Student: The target is a pentatricopeptide repeat superfamily protein from Rosaceae, possibly a single domain of it: MEGKKLDVNIVIYTILIEGLCIAGKIESARVLFRGLSSKGLQPNARTYNIMIKGLCIGGLTCEAEKLLTEMEEKVCSPDGYSYNIIIQGFINNNETDRAMELIQQMVERGSLRMHQLQN
The starting minibinder is: ESYIMYLAFRVPEDEEDSPVDVSRRRAAEFLPGLADYIVRVVPFRRKEPGGVGRGIILQLRVPPSVEAPEAFRFVDENGNEYVAVIAASEDDLQ

Structure prediction before any mutation:
């Protein structure tokens, strides 16, 4: 029950952040997201992905990319879903040169991982 | 279920074919039948040594029976698969 309560807390806040992003209240979503640590909560990959998506919809693509970097440093490596969100965000905001750079990073990261596994 | 694939490549400055025609040709050259799964064609320009280059980013929704070589493949916690593939070298653009 207690572990379920802790999981529910981050799940609830993630839903609230998503709702704020859908409502176009990106600044409120950002404040709520940044306040999670002060509440003793750790954002998970889903929480990051939702905030990143909201930033992209709001046209704040530079901040979305910074948050992708933060995700890797604090939680876990961004997955392909995370990269897909940002790539689509850059394309929709007419930042296709940035989208191409992210695609190249995905390939280089995957290629490096494959070479290491063969050795 | 299908997966999302990106295929990106450079386009010669003197290319006269439309982005759609180029994309279908390059997708088919990369993997037979792949052109049928293109869902988005995104032309772009990129700063490069010596000027600004042309390129195209393709987004594809590909059935799982299609295997993409030399690809970054990732499965998220919901089971969605993603693949990124680059034909990025100038030799590859021939």
């Amino acid at each position: 029950m207690e572990g379920k309560k802790l999981d529910v807390n981050i799940v609830i806040y993630t839903i609230l952040i998503e709702g704020l992003c859908i409502a176009g209240k990106i600044e409120s979503a950002r404040v709520l997201f940044r306040g999670l640590s002060s509440k003793g909560l750790q954002p998970n990959a889903r929480t990051y992905n939702i905030m990143i998506k909201g930033l992209c919809i709001g046209g704040l693509t530079c901040e979305a990319e910074k948050l992708l970097t933060e995700m890797e440093e604090k939680v876990c490596s961004p997955d392909g879903y995370s990269y897909n969100i940002i790539i689509q965000g850059f394309i929709n905001n007419n930042e296709t040169d940035r989208a191409m750079e992210l695609i190249q990073q995905m390939v280089e990261r995957g290629s490096l991982r494959m070479h290491q596994l063969q050795n | 279920e299908s997966y999302i694939m990106y295929l990106a490549f450079r386009v010669p400055e003197d290319e006269e074919d439309s982005p759609v025609d180029v994309s279908r040709r390059r997708a088919a050259e990369f993997l037979p039948g792949l052109a049928d799964y293109i869902v988005r064609v995104v032309p772009f320009r990129r700063k490069e040594p010596g000027g600004v280059g042309r390129g195209i980013i393709l987004q594809l929704r590909v059935p799982p029976s299609v295997e993409a070589p030399e690809a970054f493949r990732f499965v998220d916690e919901n089971g969605n698969e993603y693949v990124a593939v680059i034909a990025a070298s100038e030799d590859d653009l021939q």
Where do they meet?

Tutor: The binder's strands lie across target helices, where I87, I91, M100, I103, M106 and V107 offer nonpolar surface alongside polar N84, N92 and Q104. All structures and binding effects here, however believable, are computed rather than measured. Each variant is compared with the parent sequence, the best design so far, and swaps always name binder residues.

Student: What does R40L+R45N+Q59R do?

Tutor: It underperforms in silico, with no reliable placement on the target. In the parent sequence, R40 on strand 2 hydrogen-bonds to target N92, while R45 and Q59 only graze the site. Leucine cannot make that bond, a possible cause, though three swaps share the blame.

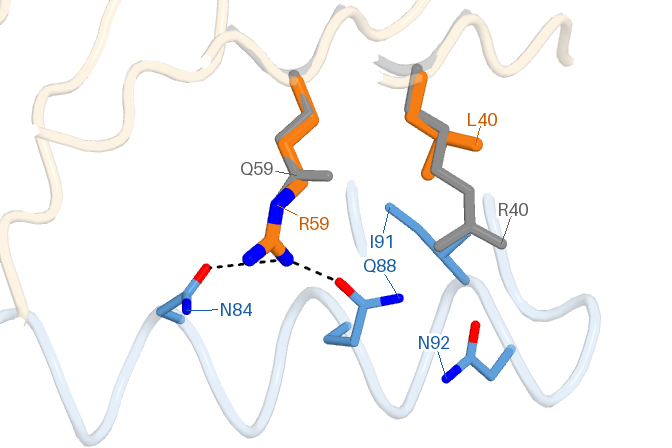
Q59R and R40L near target N84, Q88, I91 and N92, with old side chains gray, new ones orange and target residues blue. These views use one predicted model apiece and draw its polar contacts as dashes; the text follows the consensus of the predictions, so the two can differ.

Student: And A87L, on strand 5?

Tutor: Predicted affinity is higher, so this becomes the parent sequence. Neither side chain touches the target steadily. Elsewhere, binder V42 gains target T96 and binder F74 loses target G80, which hardly explains the gain.

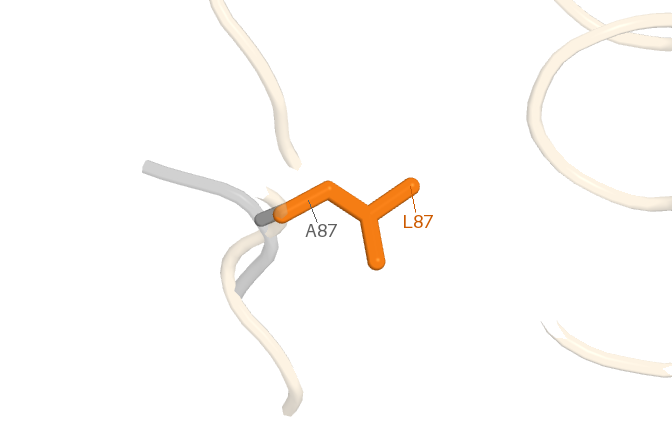
A87L, with no target residue near enough to draw.

Student: What about P64A+F72D+V83W?

Tutor: The predicted effect is positive, and all three carry forward. On strand 5, V83 had no lasting contact, but tryptophan lies against target M100, Q104 and V107. Its broad ring plausibly covers surface that valine cannot reach. Position 72 trades packing against target M114 for glancing contacts, and loop position 64 stays off the interface. The pose also shifts, bringing binder L93 onto target Y81, so no single swap can claim the credit.

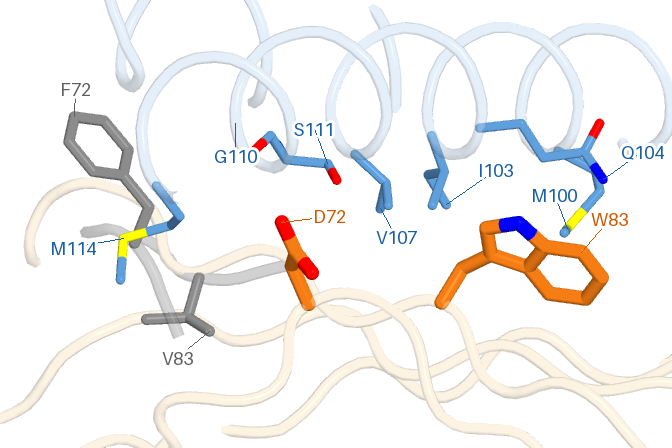
F72D and V83W near target M100, Q104, V107 and M114, with the old binder laid onto the new pose.

Student: How does Y6S fare?

Tutor: It is predicted to bind far more weakly, and no dependable pose emerges. On strand 1, Y6 hydrogen-bonds to target N84 and rests against I87 and I103. Serine keeps a hydroxyl but presumably lacks the reach and bulk for either job.

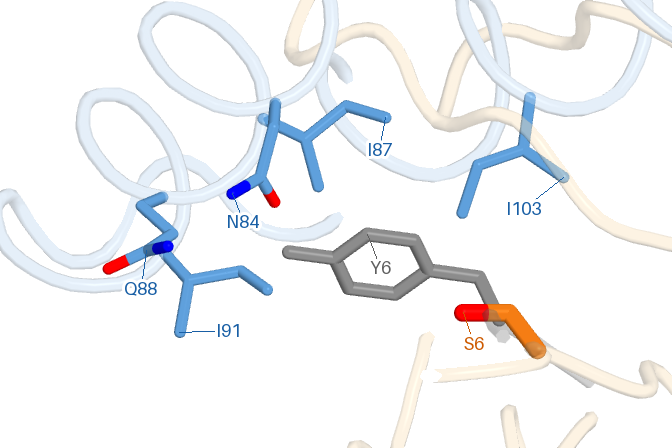
Y6S near target N84, I87 and I103.

Student: And P43S+W83Q?

Tutor: Predicted affinity is lower. Glutamine keeps target Q104 but loses M100 and V107, and binder R46 loses its hydrogen bond to Q104. P43 only brushed target T96, so the lost nonpolar cover at 83 seems the likelier cause.

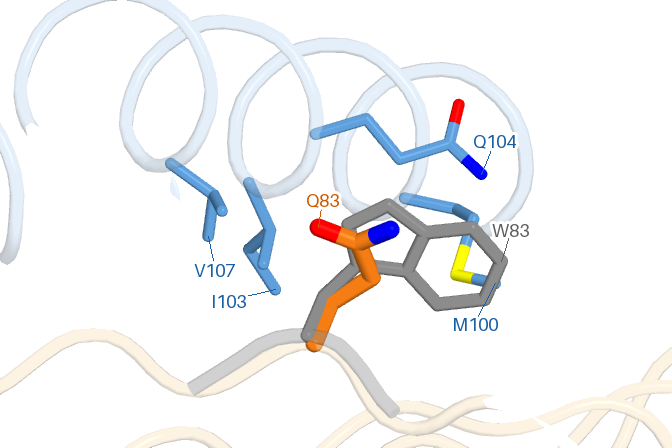
W83Q near target M100, Q104 and V107.

Student: What happens with I4L+R46P+L87K?

Tutor: The predicted effect is strongly negative, and the pose becomes uncertain. Binder R46 bonded to target Q104, L87 had come to rest on target G80 and N84, and I4 was marginal. Proline could distort strand 2, or lysine could put charge into a snug contact; this variant cannot separate them.

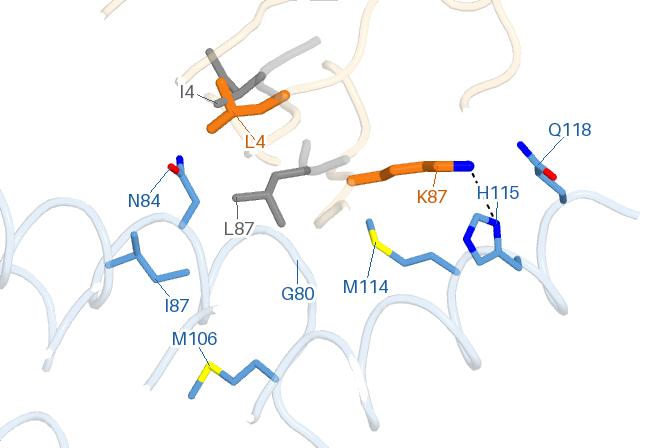
L87K and I4L near target G80, N84 and I87.

Student: What about Y6T+I57F?

Tutor: It underperforms badly in silico, with no trustworthy pose. Threonine, like serine, is probably too short to replace Y6. On strand 3, I57 fits against target A99, M100 and I103. Phenylalanine might crowd them, but the swap at 6 could account for everything.

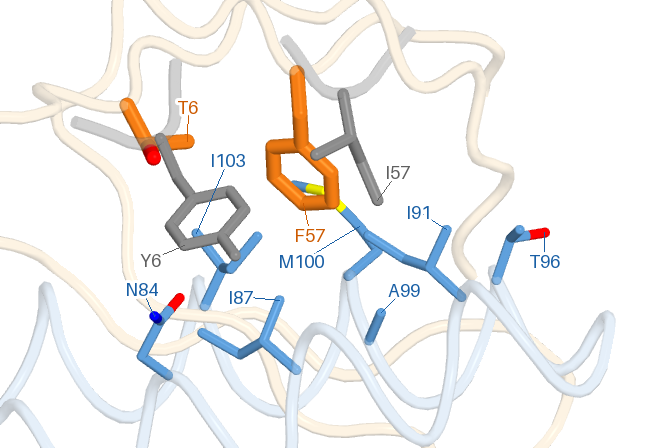
Y6T and I57F near target N84, I87, M100 and I103.

Student: And E1Q+G55Y?

Tutor: This variant outperforms the parent sequence in silico and replaces it. Position 1 stays clear of the target, and Y55 on strand 3 just grazes target M100, where glycine had no steady contact. Tyrosine suits a strand better than glycine does, but the contacts explain little.

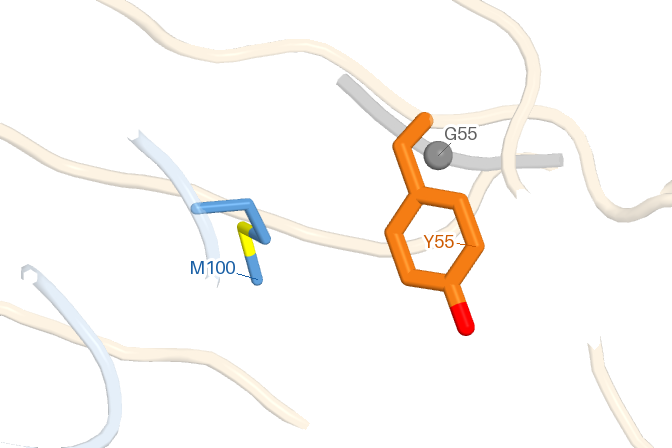
G55Y beside target M100.

Student: What does F44N+L93Q do?

Tutor: Predicted affinity is about the same, so the parent sequence stays. Position 44 gives up close packing on target T96, D97 and M100, position 93 leaves target Y81, and binder R46 loses its bond to Q104. Meanwhile, binder Y55 gains hydrogen bonds to the backbone of target T96 and D97, which may compensate.

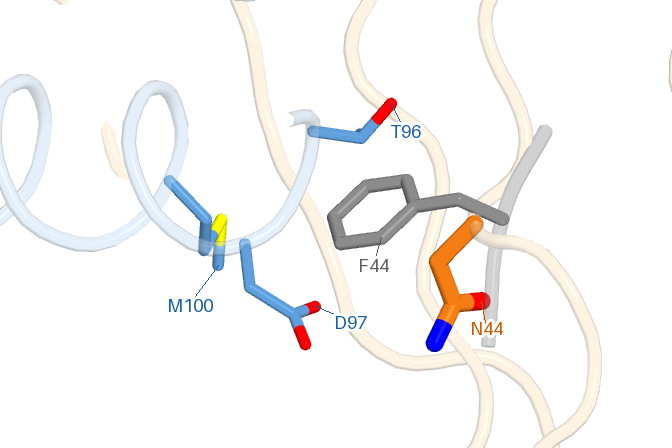
F44N near target T96, D97 and M100.

Student: How about R73Y?

Tutor: The predicted effect is neutral, and it is not kept. Both side chains on strand 4 merely skim target V107, so their chemistry probably matters little.

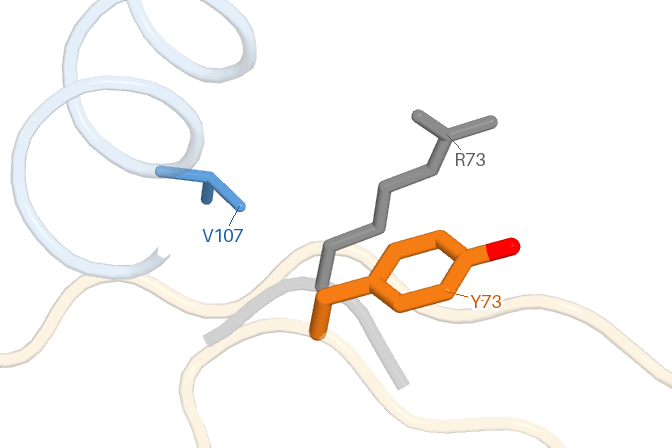
R73Y beside target V107.

Student: And A71P+L93M?

Tutor: It matches the parent sequence in silico without replacing it. Methionine, nonpolar like leucine, keeps target Y81 and adds G80. Position 71 remains peripheral, and binder D72 gains a hydrogen bond to target S111. Extra contacts at the rim evidently need not help.

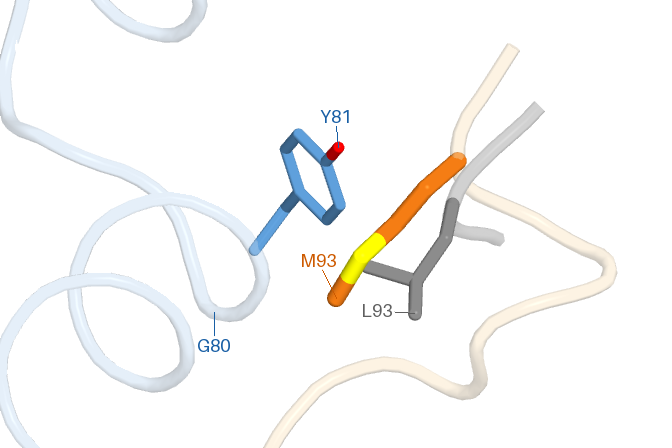
L93M near target G80 and Y81.

Student: What about I57T+D72R?

Tutor: Predicted affinity is far lower. Isoleucine sat firmly against target A99, M100 and I103, whereas smaller, polar threonine only brushes T96, M100 and I103. Position 72 skims target V107 either way, so lost nonpolar packing is the likelier cause, although the charge reversal may contribute.

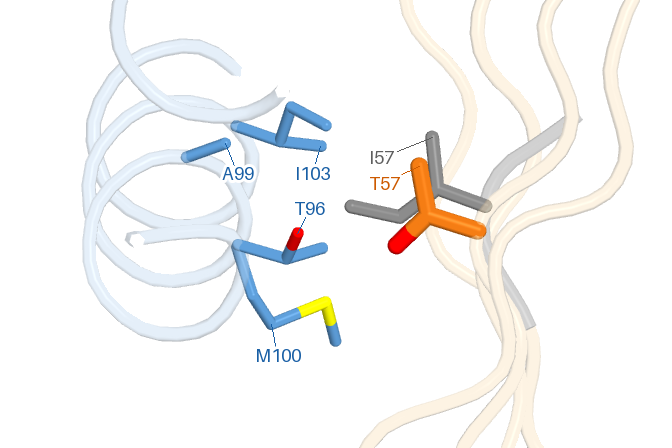
I57T near target T96, A99, M100 and I103.

Student: How does Y6R fare?

Tutor: It is predicted to bind more weakly. Arginine keeps the hydrogen bond to target N84 and the contact with I87, but loses I103. Length and a donor apparently do only part of the ring's job.

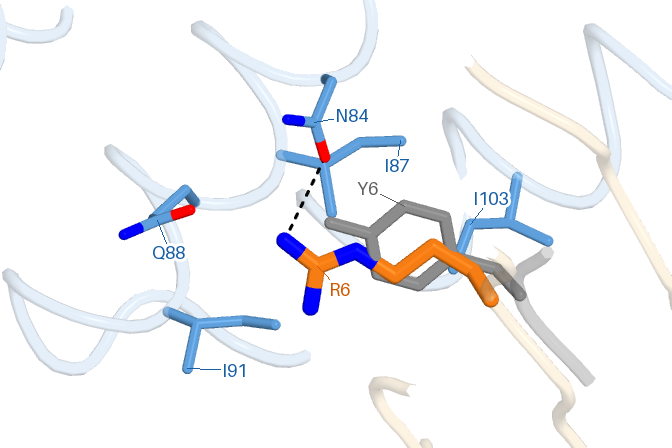
Y6R near target N84, I87 and I103.

Student: And I4M+Y6W?

Tutor: Predicted affinity barely changes, so neither swap is kept. Tryptophan retains target N84, I87 and I103 and adds Q88 and I91, while M4 settles against N84 in a shifted pose. This suggests position 6 suits a large aromatic that can hydrogen-bond.

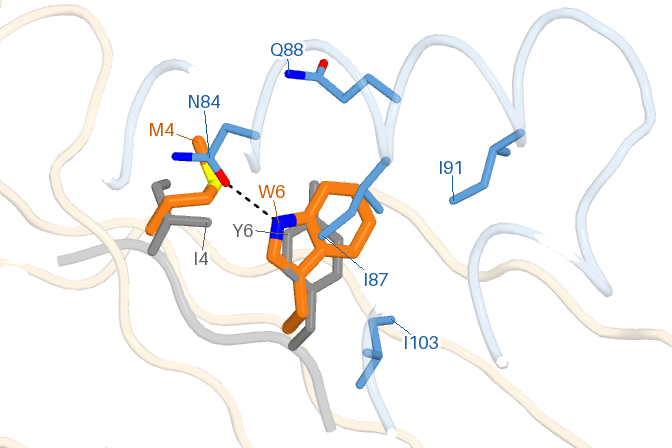
Y6W and I4M near target N84, I87, Q88, I91 and I103.

Student: What happens with W83I+V85A+L93E?

Tutor: It underperforms in silico. Isoleucine at 83 loses target M100 and V107, alanine loosens strand 5's hold on target I103, M106 and V107, and glutamate leaves target Y81. The pose moves too. Smaller side chains probably leave the nonpolar patch underfilled, though no swap is isolated.

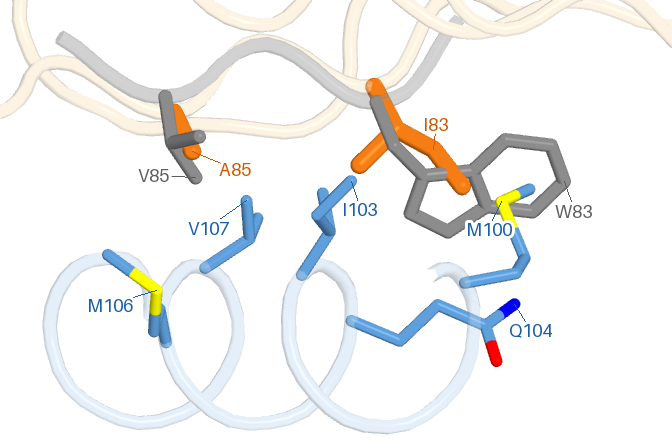
W83I and V85A near target M100, I103, M106 and V107.

Student: What about L87I?

Tutor: The predicted effect is negligible, and leucine stays. Isoleucine keeps target G80 and N84 but drops Y83, so a similar nonpolar side chain seems sufficient.

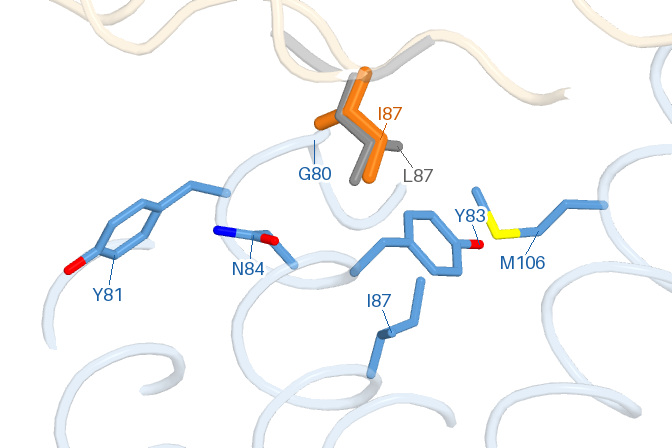
L87I near target G80, Y83 and N84.

Student: And R46F+E70Q?

Tutor: It is predicted to bind about as tightly, and is not adopted. Phenylalanine gives up the hydrogen bond to target Q104 but lies across D97, M100, E101 and Q104, so packing may substitute for the bond. Loop position 70 only brushes target M114 in either form.

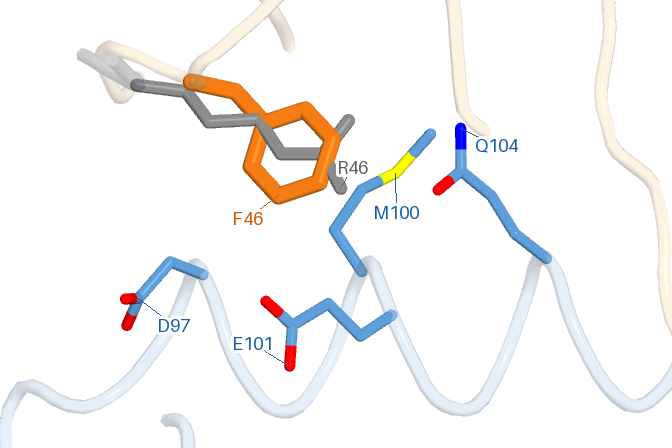
R46F near target D97, M100, E101 and Q104.

Student: Which design comes out best?

Tutor: The one carrying E1Q+G55Y+P64A+F72D+V83W+A87L. Its modelled interface is confident, and its predicted affinity is far above the start's. Its sequence is: QSYIMYLAFRVPEDEEDSPVDVSRRRAAEFLPGLADYIVRVVPFRRKEPGGVGRYIILQLRVPASVEAPEADRFVDENGNEYWAVILASEDDLQ

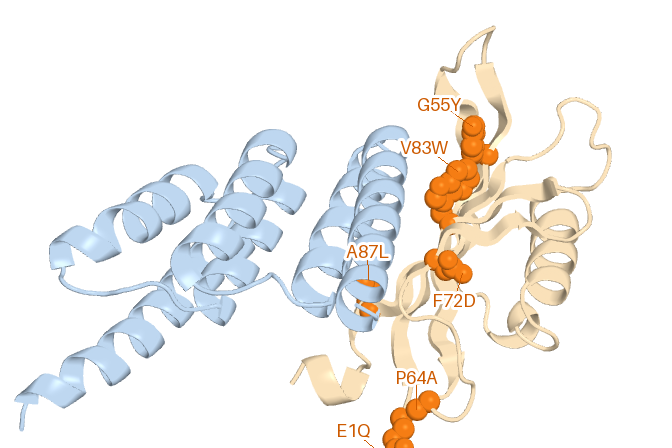
The final complex, with the target pale blue, the binder pale orange and side chains that differ from the start as orange spheres.

Student: So what does this target want?

Tutor: The predictions favor an aromatic hydrogen-bond donor at binder position 6, reaching target N84, I87 and I103. They also favor well-fitted nonpolar cover around target M100, I103 and V107, supplied by binder I57, W83 and V85, although that evidence comes from combined swaps. Leucine or isoleucine suits position 87, and R40 may be worth keeping for target N92. Positions 44, 73 and 93 look more forgiving, and 46 accepts arginine or phenylalanine. The predictions argue against short or charged side chains at 6 and against shrinking 57, 83 or 85, and they cast doubt on proline at 46 and lysine at 87.